# An antibody Fv against RNA polymerase subunit omega

The target is DNA-directed RNA polymerase subunit omega from a Chthoniobacterales bacterium.

Target sequence: MNPMLLEKARETVGNDKILVNLVSRRVRQLNATSRPLVEVEPGMGFIDIALKEIGEGKLSARGRAADSAAAA

Starting Fv, numbered sequentially along each chain (H: heavy, L: light; unprefixed residues are the target's): VH: EVQLVESGGGLVQPGGSLRLSCAASEFISDVDVMSWVRQAPGKGLEWVSVIQVGDITKYADSVKGRFTISRDNSKNTLYLQMNSLRAEDTGVYYCARHSPSGIEYWGQGTLVTVSS VL: DIQMTQSPSSLSASVGDRVTITCQASQDIDTDLNWYQQKPGKAPKLLIFDATSLQTGVPSRFSASGSGTDFTFTISSLQPEDIATYYCHQVYSLPQTFGQGTRLEIK

Computed backbone of the complex, before any changes:
């Protein structure tokens, strides 16, 4: 787990219990073949992908892609 | 707009092999998630295989060990190698590209018939 | 494997009728359920994702609800162009599975 990605995600969400739930749900979705919403570097596991998505504001509070108007 | 065109279907005897191709009109990258979904005549939809980020591949139990999904991103092409074909593999095979919402883009399908 | 059971298997209704199709999952799948429309000879088309969200460009007469194990798909006022087979699709875990389909016809 990348500590820089974690800290950015914590800053973005502002609540560790919400963050844990969001990461857990998103990792399950990625394992179930949901498309990543961010660029993936070699060696990134699904937890790091989820944390990067959260830190970049790509996910709604329910752990799914944000509204297309909010997505870049 | 994303367009997907399948090819390579046909008539083959049980135990035979076919390779399906799916040409995409837009760039396929390492983060894209693509699937094969099949439909037996008069029947419902069945997920067959997926290739996802990091070229991780997964298969339905009914095809595991016999089918291999792959892609060549330099050619914007998805493949399905089908070996040891059985009568129950008969159907229309759709190439599918996932969006974050679901399977948003589908090809028109290619028919595979496995018959003596 | 998560089994998806649709009801009914087929349905006849008149133009203007309210049509309801249900889908039951063999386990809790949260809201990870999509609905597809497939017209004869065509590929499926995504209508509803995340159990309730309408895909862009889909008419507002289509709607859906549910979470957990019980899901409902509704056409508020059936139109002639809605003749199709409708599928629910769970994306909670692999293998992703579809319901058996509901064939909708106009009387």
């Amino acid at each position: 787990m990348n500590p820089m990605l974690l800290e950015k995600a914590r800053e973005t969400v502002g609540n560790d219990k919400i963050l844990v739930n969001l990461v857990s749900r998103r990792v399950r979705q990625l394992n179930a073949t949901s498309r990543p919403l961010v660029e993936v570097e070699p060696g990134m596991g699904f937890i790091d992908i989820a944390l990067k998505e959260i830190g970049e504001g790509k996910l709604s509070a329910r752990g799914r892609a944000a509204d297309s108007a909010a997505a870049a | 707009e994303v367009q997907l065109v399948e090819s390579g279907g046909g008539l083959v005897q049980p135990g035979g092999s076919l390779r399906l191709s799916c040409a995409a009109s837009e760039f396929i990258s390492d983060v894209d998630v693509m699937s094969w979904v099949r439909q037996a005549p008069g029947k419902g939809l069945e997920w067959v295989s997926v290739i996802q980020v990091g070229d991780i591949t997964k298969y339905a139990d009914s095809v595991k060990g016999r089918f291999t999904i792959s892609r060549d991103n330099s050619k914007n092409t998805l493949y399905l190698q089908m070996n040891s074909l059985r009568a129950e593999d008969t159907g229309v095979y759709y190439c599918a590209r996932h969006s974050p919402s679901g399977i948003e883009y589908w090809g028109q399908g290619t028919l595979v018939t496995v018959s003596s | 494997d998560i089994q998806m059971t649709q009801s009914p298997s087929s349905l006849s209704a008149s133009v203007g009728d309210r049509v309801t199709i249900t889908c039951q999952a063999s386990q809790d799948i949260d809201t990870d359920l999509n609905w597809y429309q497939q017209k004869p000879g065509k590929a499926p088309k995504l209508l509803i994702f995340d159990a309730t969200s309408l895909q862009t460009g889909v008419p507002s007469r289509f709607s859906a609800s549910g979470s957990g194990t019980d899901f409902t798909f509704t056409i508020s006022s059936l139109q002639p162009e809605d003749i199709a087979t409708y599928y629910c699709h769970q994306v909670y875990s692999l293998p992703q599975t579809f319901g058996q389909g509901t064939r909708l016809e106009i009387k």

Every structure and ranking here is a computer prediction, and none comes from a laboratory measurement.

## Salt bridges and the patch around T33

Q: What happens with H:I56→V + L:D32→V + L:L94→N?

A: The design ranks far worse, with no reliable pose. In the baseline, H:I56 grazes F46, L:D32 forms salt bridges with R28 and R64, and L:L94 packs against T33. Valine cannot neutralize arginines, a plausible cost, though any of the three substitutions could contribute.

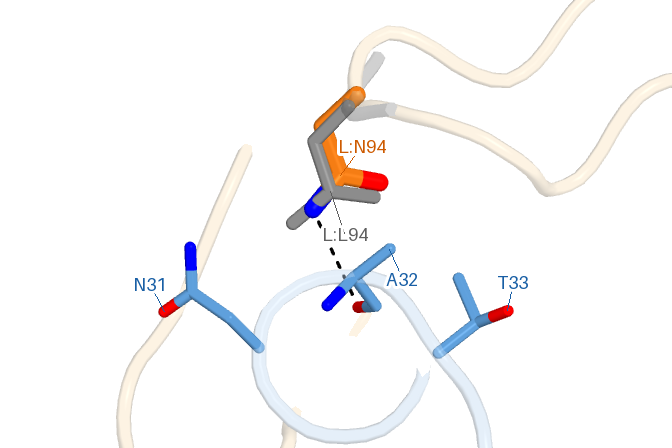
L:L94→N near N31, A32 and T33, with the old side chain gray, the new one orange and target residues blue. Dashes in these pictures mark polar contacts in a single prediction; only those that persist from model to model count as bonds in the text.

Q: How does H:D32→E + L:D50→E + L:Y92→N fare?

A: It ranks worse and its placement is uncertain. H:D32 pairs with R35, and L:D50 with R62 and R64. Glutamate keeps their charge but adds length, while asparagine removes the ring resting on R28. Either spacing or packing may suffer.

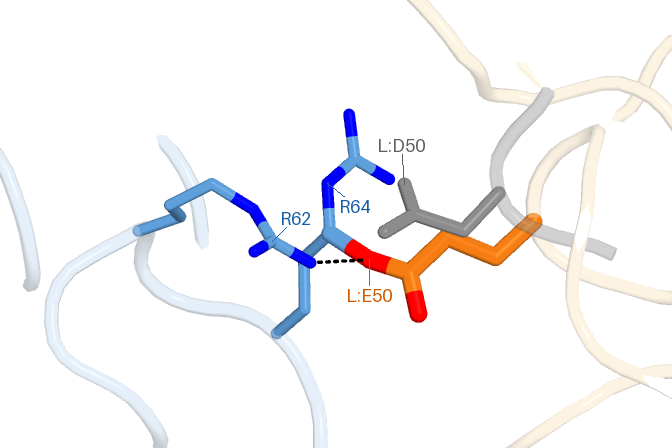
L:D50→E beside R62 and R64.

Q: What about H:V33→L + H:V50→L + L:D30→G?

A: This step ranks worse, without a dependable pose. Both CDR valines touch T33, and H:V33 also meets R35, so leucines may crowd them. Glycine also gives up L:D30's salt bridge to R25.

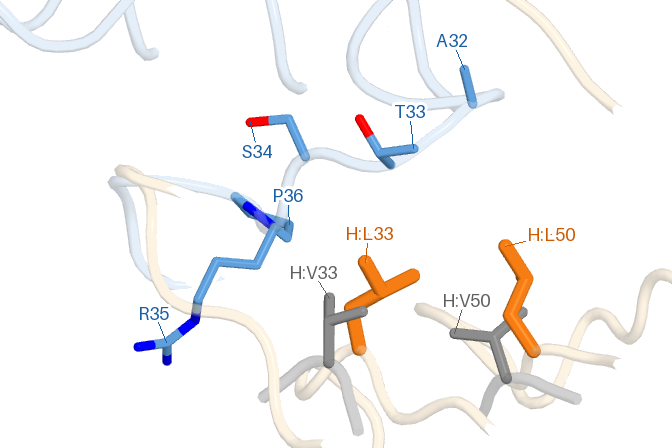
H:V33→L + H:V50→L along target residues A32 to P36.

Q: Within CDR-L3, what does L:Y92→M + L:L94→F do?

A: It ranks worse, and no binding mode is convincing. A flexible chain replaces the ring on R28, and a bulky ring replaces the leucine on T33. Both remain hydrophobic, suggesting that shape matters.

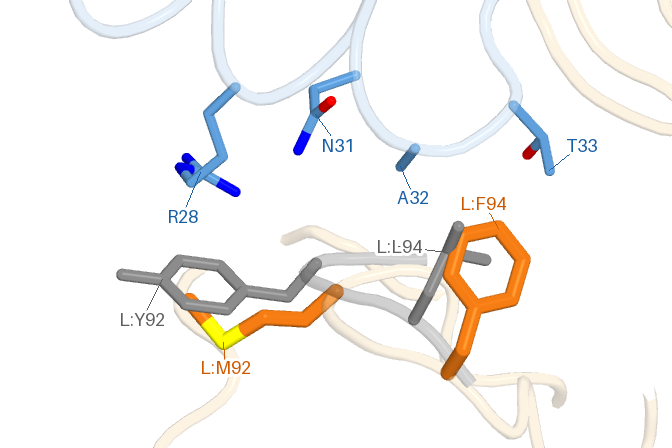
L:Y92→M + L:L94→F near R28, A32 and T33.

Q: Where does H:D32→A + L:Y92→N land?

A: Far worse than the baseline, with its pose unresolved. The earlier L:Y92→N variant kept an acid opposite R35 and fell less. That hints that the charge matters, although that variant also changed L:D50.

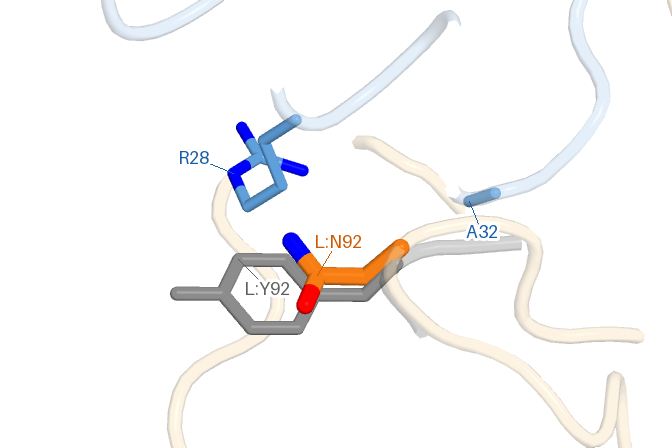
L:Y92→N near R28 and A32, with the variant laid onto the earlier design's pose.

Q: And H:H98→Y + L:Y92→Q?

A: The pair ranks far worse and cannot be placed with confidence. H:H98, in CDR-H3, only brushes T33 and R35. Tyrosine may not fit there, and glutamine lacks a flat face to lay against R28.

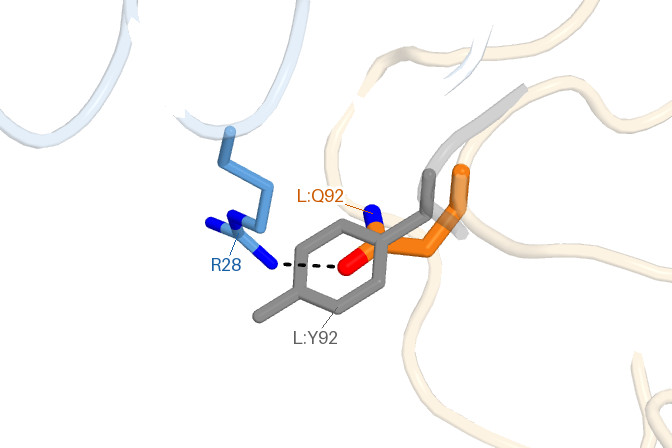
L:Y92→Q beside R28.

## The light chain's polar face

Q: What comes of L:D30→E + L:S93→A?

A: The ranking is essentially unchanged, so the baseline stays. The longer acid in CDR-L1 keeps R25 and also reaches R28, while alanine skims A32 as serine did. An extra salt bridge need not raise the ranking.

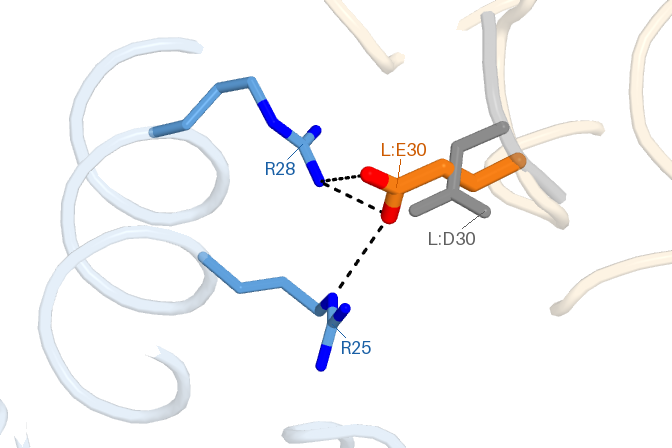
L:D30→E with R25 and R28.

Q: How does H:I56→T + L:T31→I + L:Y92→D compare?

A: It ranks worse, leaving no trustworthy pose. Threonine puts a polar group near F46, and isoleucine cannot make L:T31's side-chain hydrogen bonds beside R62. Aspartate might seem suited to R28, but it sacrifices the ring, and the combination does not pay off.

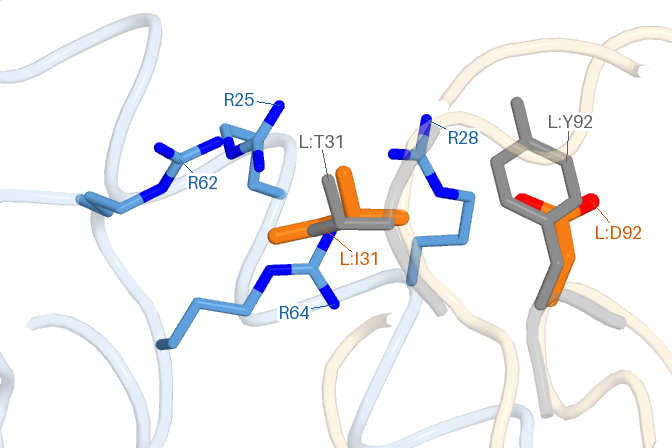
L:T31→I + L:Y92→D among R25, R28, R62 and R64.

Q: What follows from H:Q52→F + L:Q96→A?

A: A worse ranking, with the docking in doubt. H:Q52 hydrogen-bonds to the L30 backbone and packs against T33, while L:Q96 bonds to the A32 backbone and to T33. Neither new side chain can make those bonds, and alanine may leave a gap.

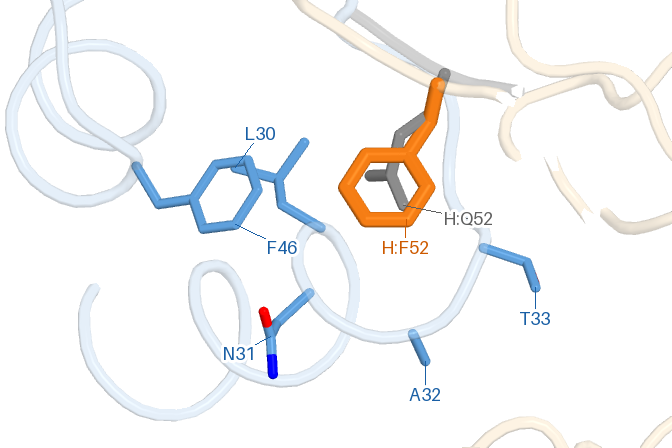
H:Q52→F near L30, T33 and F46.

Q: What does L:T31→Y + L:V91→T + L:Q96→H bring?

A: It ranks better and becomes the baseline. Tyrosine gives up the hydrogen bond to R62 but still packs there. Where valine merely grazed A32, L:T91 offers a hydroxyl and bonds to R64. Histidine preserves the bonds to A32 and T33. The new R64 bond may help, but the credit cannot be divided.

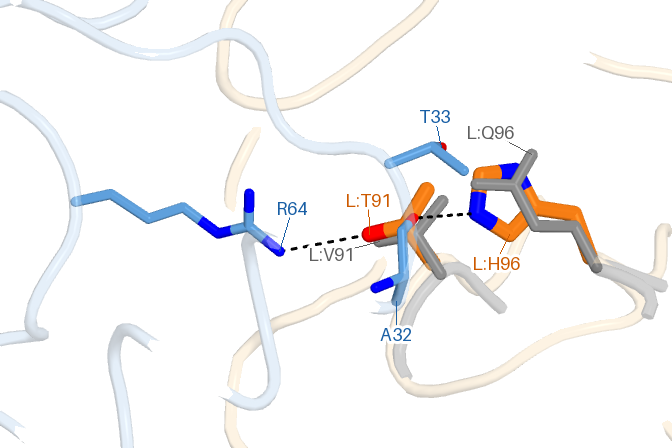
L:Q96→H + L:V91→T with A32, T33 and R64.

Q: On this baseline, what of L:D50→V + L:Y92→F?

A: The design ranks worse. Phenylalanine retains tyrosine's packing and backbone hydrogen bond with R28. Valine touches R64 but loses the salt bridge to it and the backbone bond to R62, while L:F49 newly meets D67. The missing CDR-L2 acid looks the likelier cause.

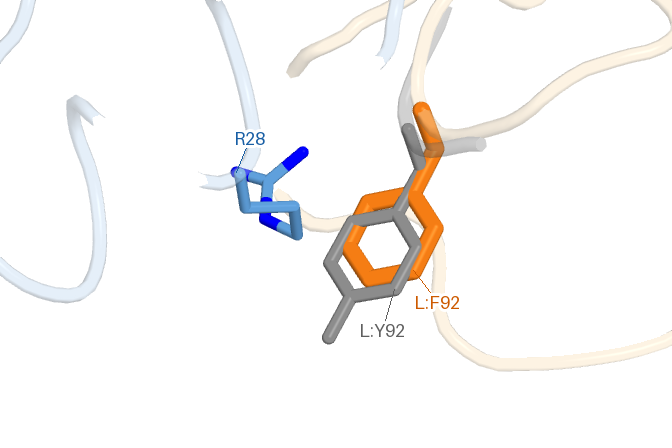
L:Y92→F beside R28.

## The CDR3 loops and the stretch from N31 to L37

Q: What is the effect of H:P100→W + L:L94→S?

A: It ranks worse. Tryptophan keeps proline's contacts with L37 and S34 and packs against R26, L59 and R64, but loses the R35 packing and the backbone bond to R64. Serine hardly reaches T33. H:I56 now packs against F46, yet L:D32 and L:D50 both lose their R64 salt bridges, perhaps because the large ring disturbs that arginine.

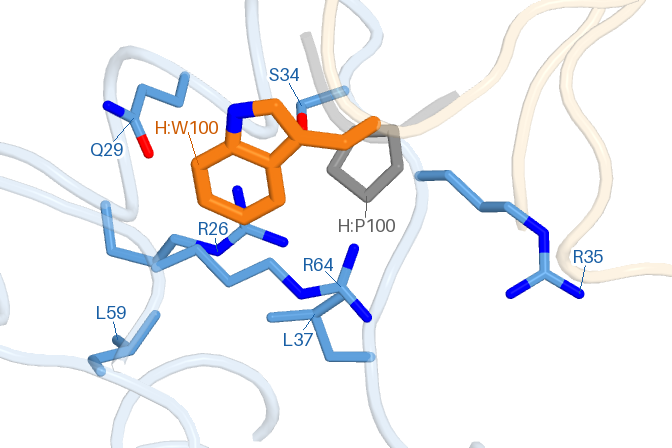
H:P100→W among R26, S34, L37, L59 and R64.

Q: How does H:Q52→G + H:K58→A + L:S93→N turn out?

A: Far worse, and in a different pose. The shortened CDR-H2 residues make no lasting contact, losing H:Q52's hold on L30 and T33 and H:K58's hydrogen bonds to N31. Position L:93, formerly near A32, now bonds to R62. The two long polar side chains probably help set the orientation.

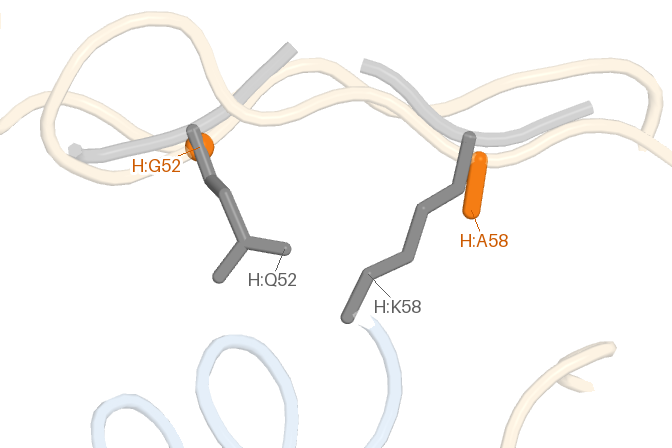
H:Q52→G + H:K58→A, with the old binder laid onto the new pose and no target residue close enough to draw.

Q: What happens with L:S93→I + L:H96→I?

A: The pair ranks better and is carried forward. L:I93 packs against R28, whose long side chain offers a nonpolar stem. L:I96 trades histidine's hydrogen bonds for packing on T33, so those bonds appear dispensable here.

Nearby, H:H98 settles against T33, and H:Q52 moves its backbone partners from L30 to N31 and A32. H:K58 loses its bond to the N31 backbone, and H:P100 its packing on R35. Closer nonpolar contact may outweigh these losses.

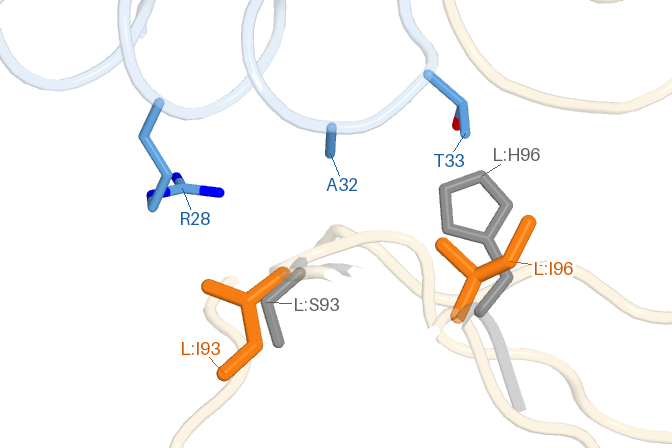
L:H96→I + L:S93→I with R28, A32 and T33.

## The flanks at R28, R62 and V40

Q: Where does H:S101→N + L:Y92→M stand?

A: It ranks far worse, and the Fv docks differently. Methionine leaves R28 for a backbone-to-backbone bond with S60, while H:101 brushes R62 instead of R64. Losing the ring may release an anchor, though the asparagine could also be responsible.

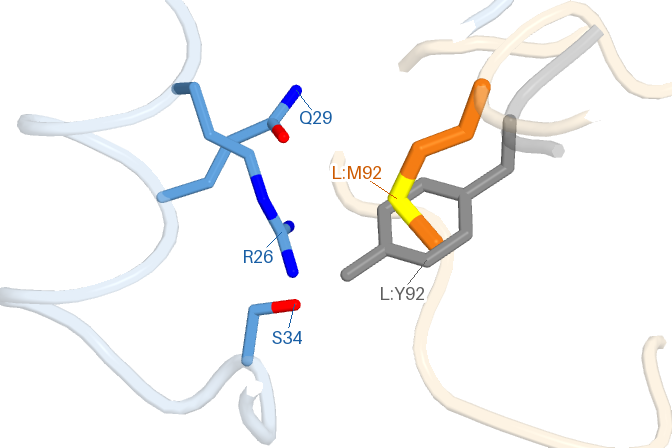
L:Y92→M near R26, Q29 and S34, with the old binder laid onto the new pose.

Q: What about L:Y31→R + L:Y92→R?

A: This step ranks far worse. The tyrosines packed against R62 and R28, and their replacements put positive charge beside those same arginines. L:R92 still touches R28, but L:D30's salt bridge and L:I93's packing there disappear. Repulsion is the natural inference.

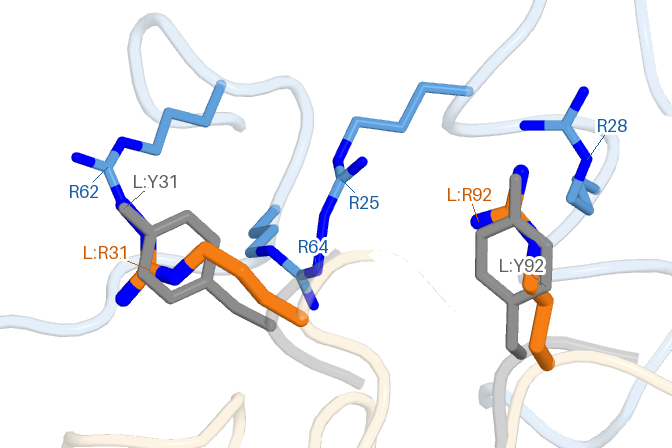
L:Y92→R + L:Y31→R facing R25, R28, R62 and R64.

Q: In CDR-H1 and CDR-H2, what does H:V31→E + H:V53→I do?

A: The design ranks far worse, and the pose shifts. Glutamate still touches V40 and adds a hydrogen bond to its backbone. Isoleucine keeps P36 and F46 but loses V40, and across the interface L:I93 leaves R28. Charge or extra bulk may suit this nonpolar patch poorly, though the contacts do not fully explain so large a drop.

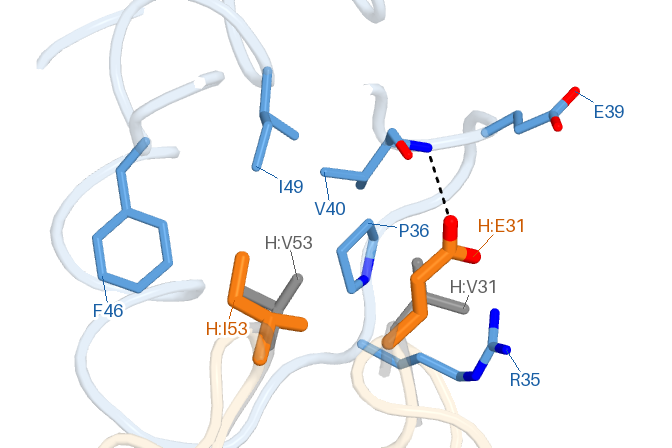
H:V53→I + H:V31→E near P36, E39, V40 and F46.

## What the target wants

The best design carries L:T31→Y + L:V91→T + L:S93→I + L:Q96→I, the last by way of histidine. It ranks far better than the start, with moderate confidence in its predicted interface.

Final sequence: VH: EVQLVESGGGLVQPGGSLRLSCAASEFISDVDVMSWVRQAPGKGLEWVSVIQVGDITKYADSVKGRFTISRDNSKNTLYLQMNSLRAEDTGVYYCARHSPSGIEYWGQGTLVTVSS VL: DIQMTQSPSSLSASVGDRVTITCQASQDIDYDLNWYQQKPGKAPKLLIFDATSLQTGVPSRFSASGSGTDFTFTISSLQPEDIATYYCHQTYILPITFGQGTRLEIK

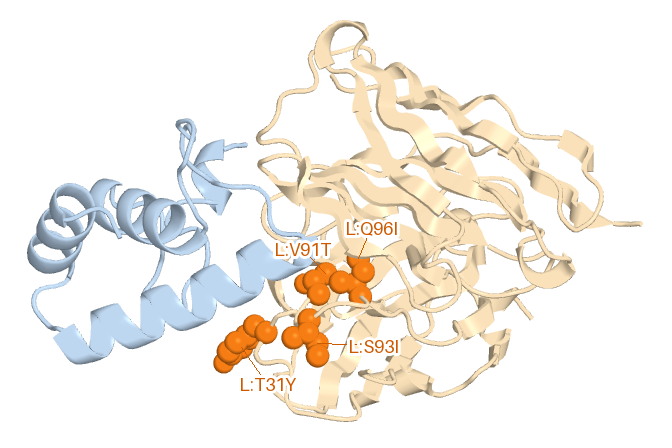
The final complex, with the target pale blue, the binder pale orange and side chains that differ from the start as orange spheres.

The predictions favor acids facing the target's arginines: L:D30 at R25 and R28, L:D32 at R28 and R64, L:D50 at R64, and H:D32 at R35. Glutamate appears tolerated at L:30. They also favor packing against arginines, by tyrosines at L:31 and L:92 and isoleucine at L:93.

Around A32 and T33, they favor modest aliphatic side chains at H:33, H:50, L:94 and L:96, with H:Q52 bonding to the target's backbone. Valines at H:31 and H:53 suit the patch around V40, and compact H:P100 suits L37.

Designs rank worse when they remove those acids, put arginine opposite arginine, shorten H:Q52 and H:K58, enlarge H:P100 or replace L:Y92. Since every substitution comes with others, these are tendencies of combinations, and no single one is shown to be the cause.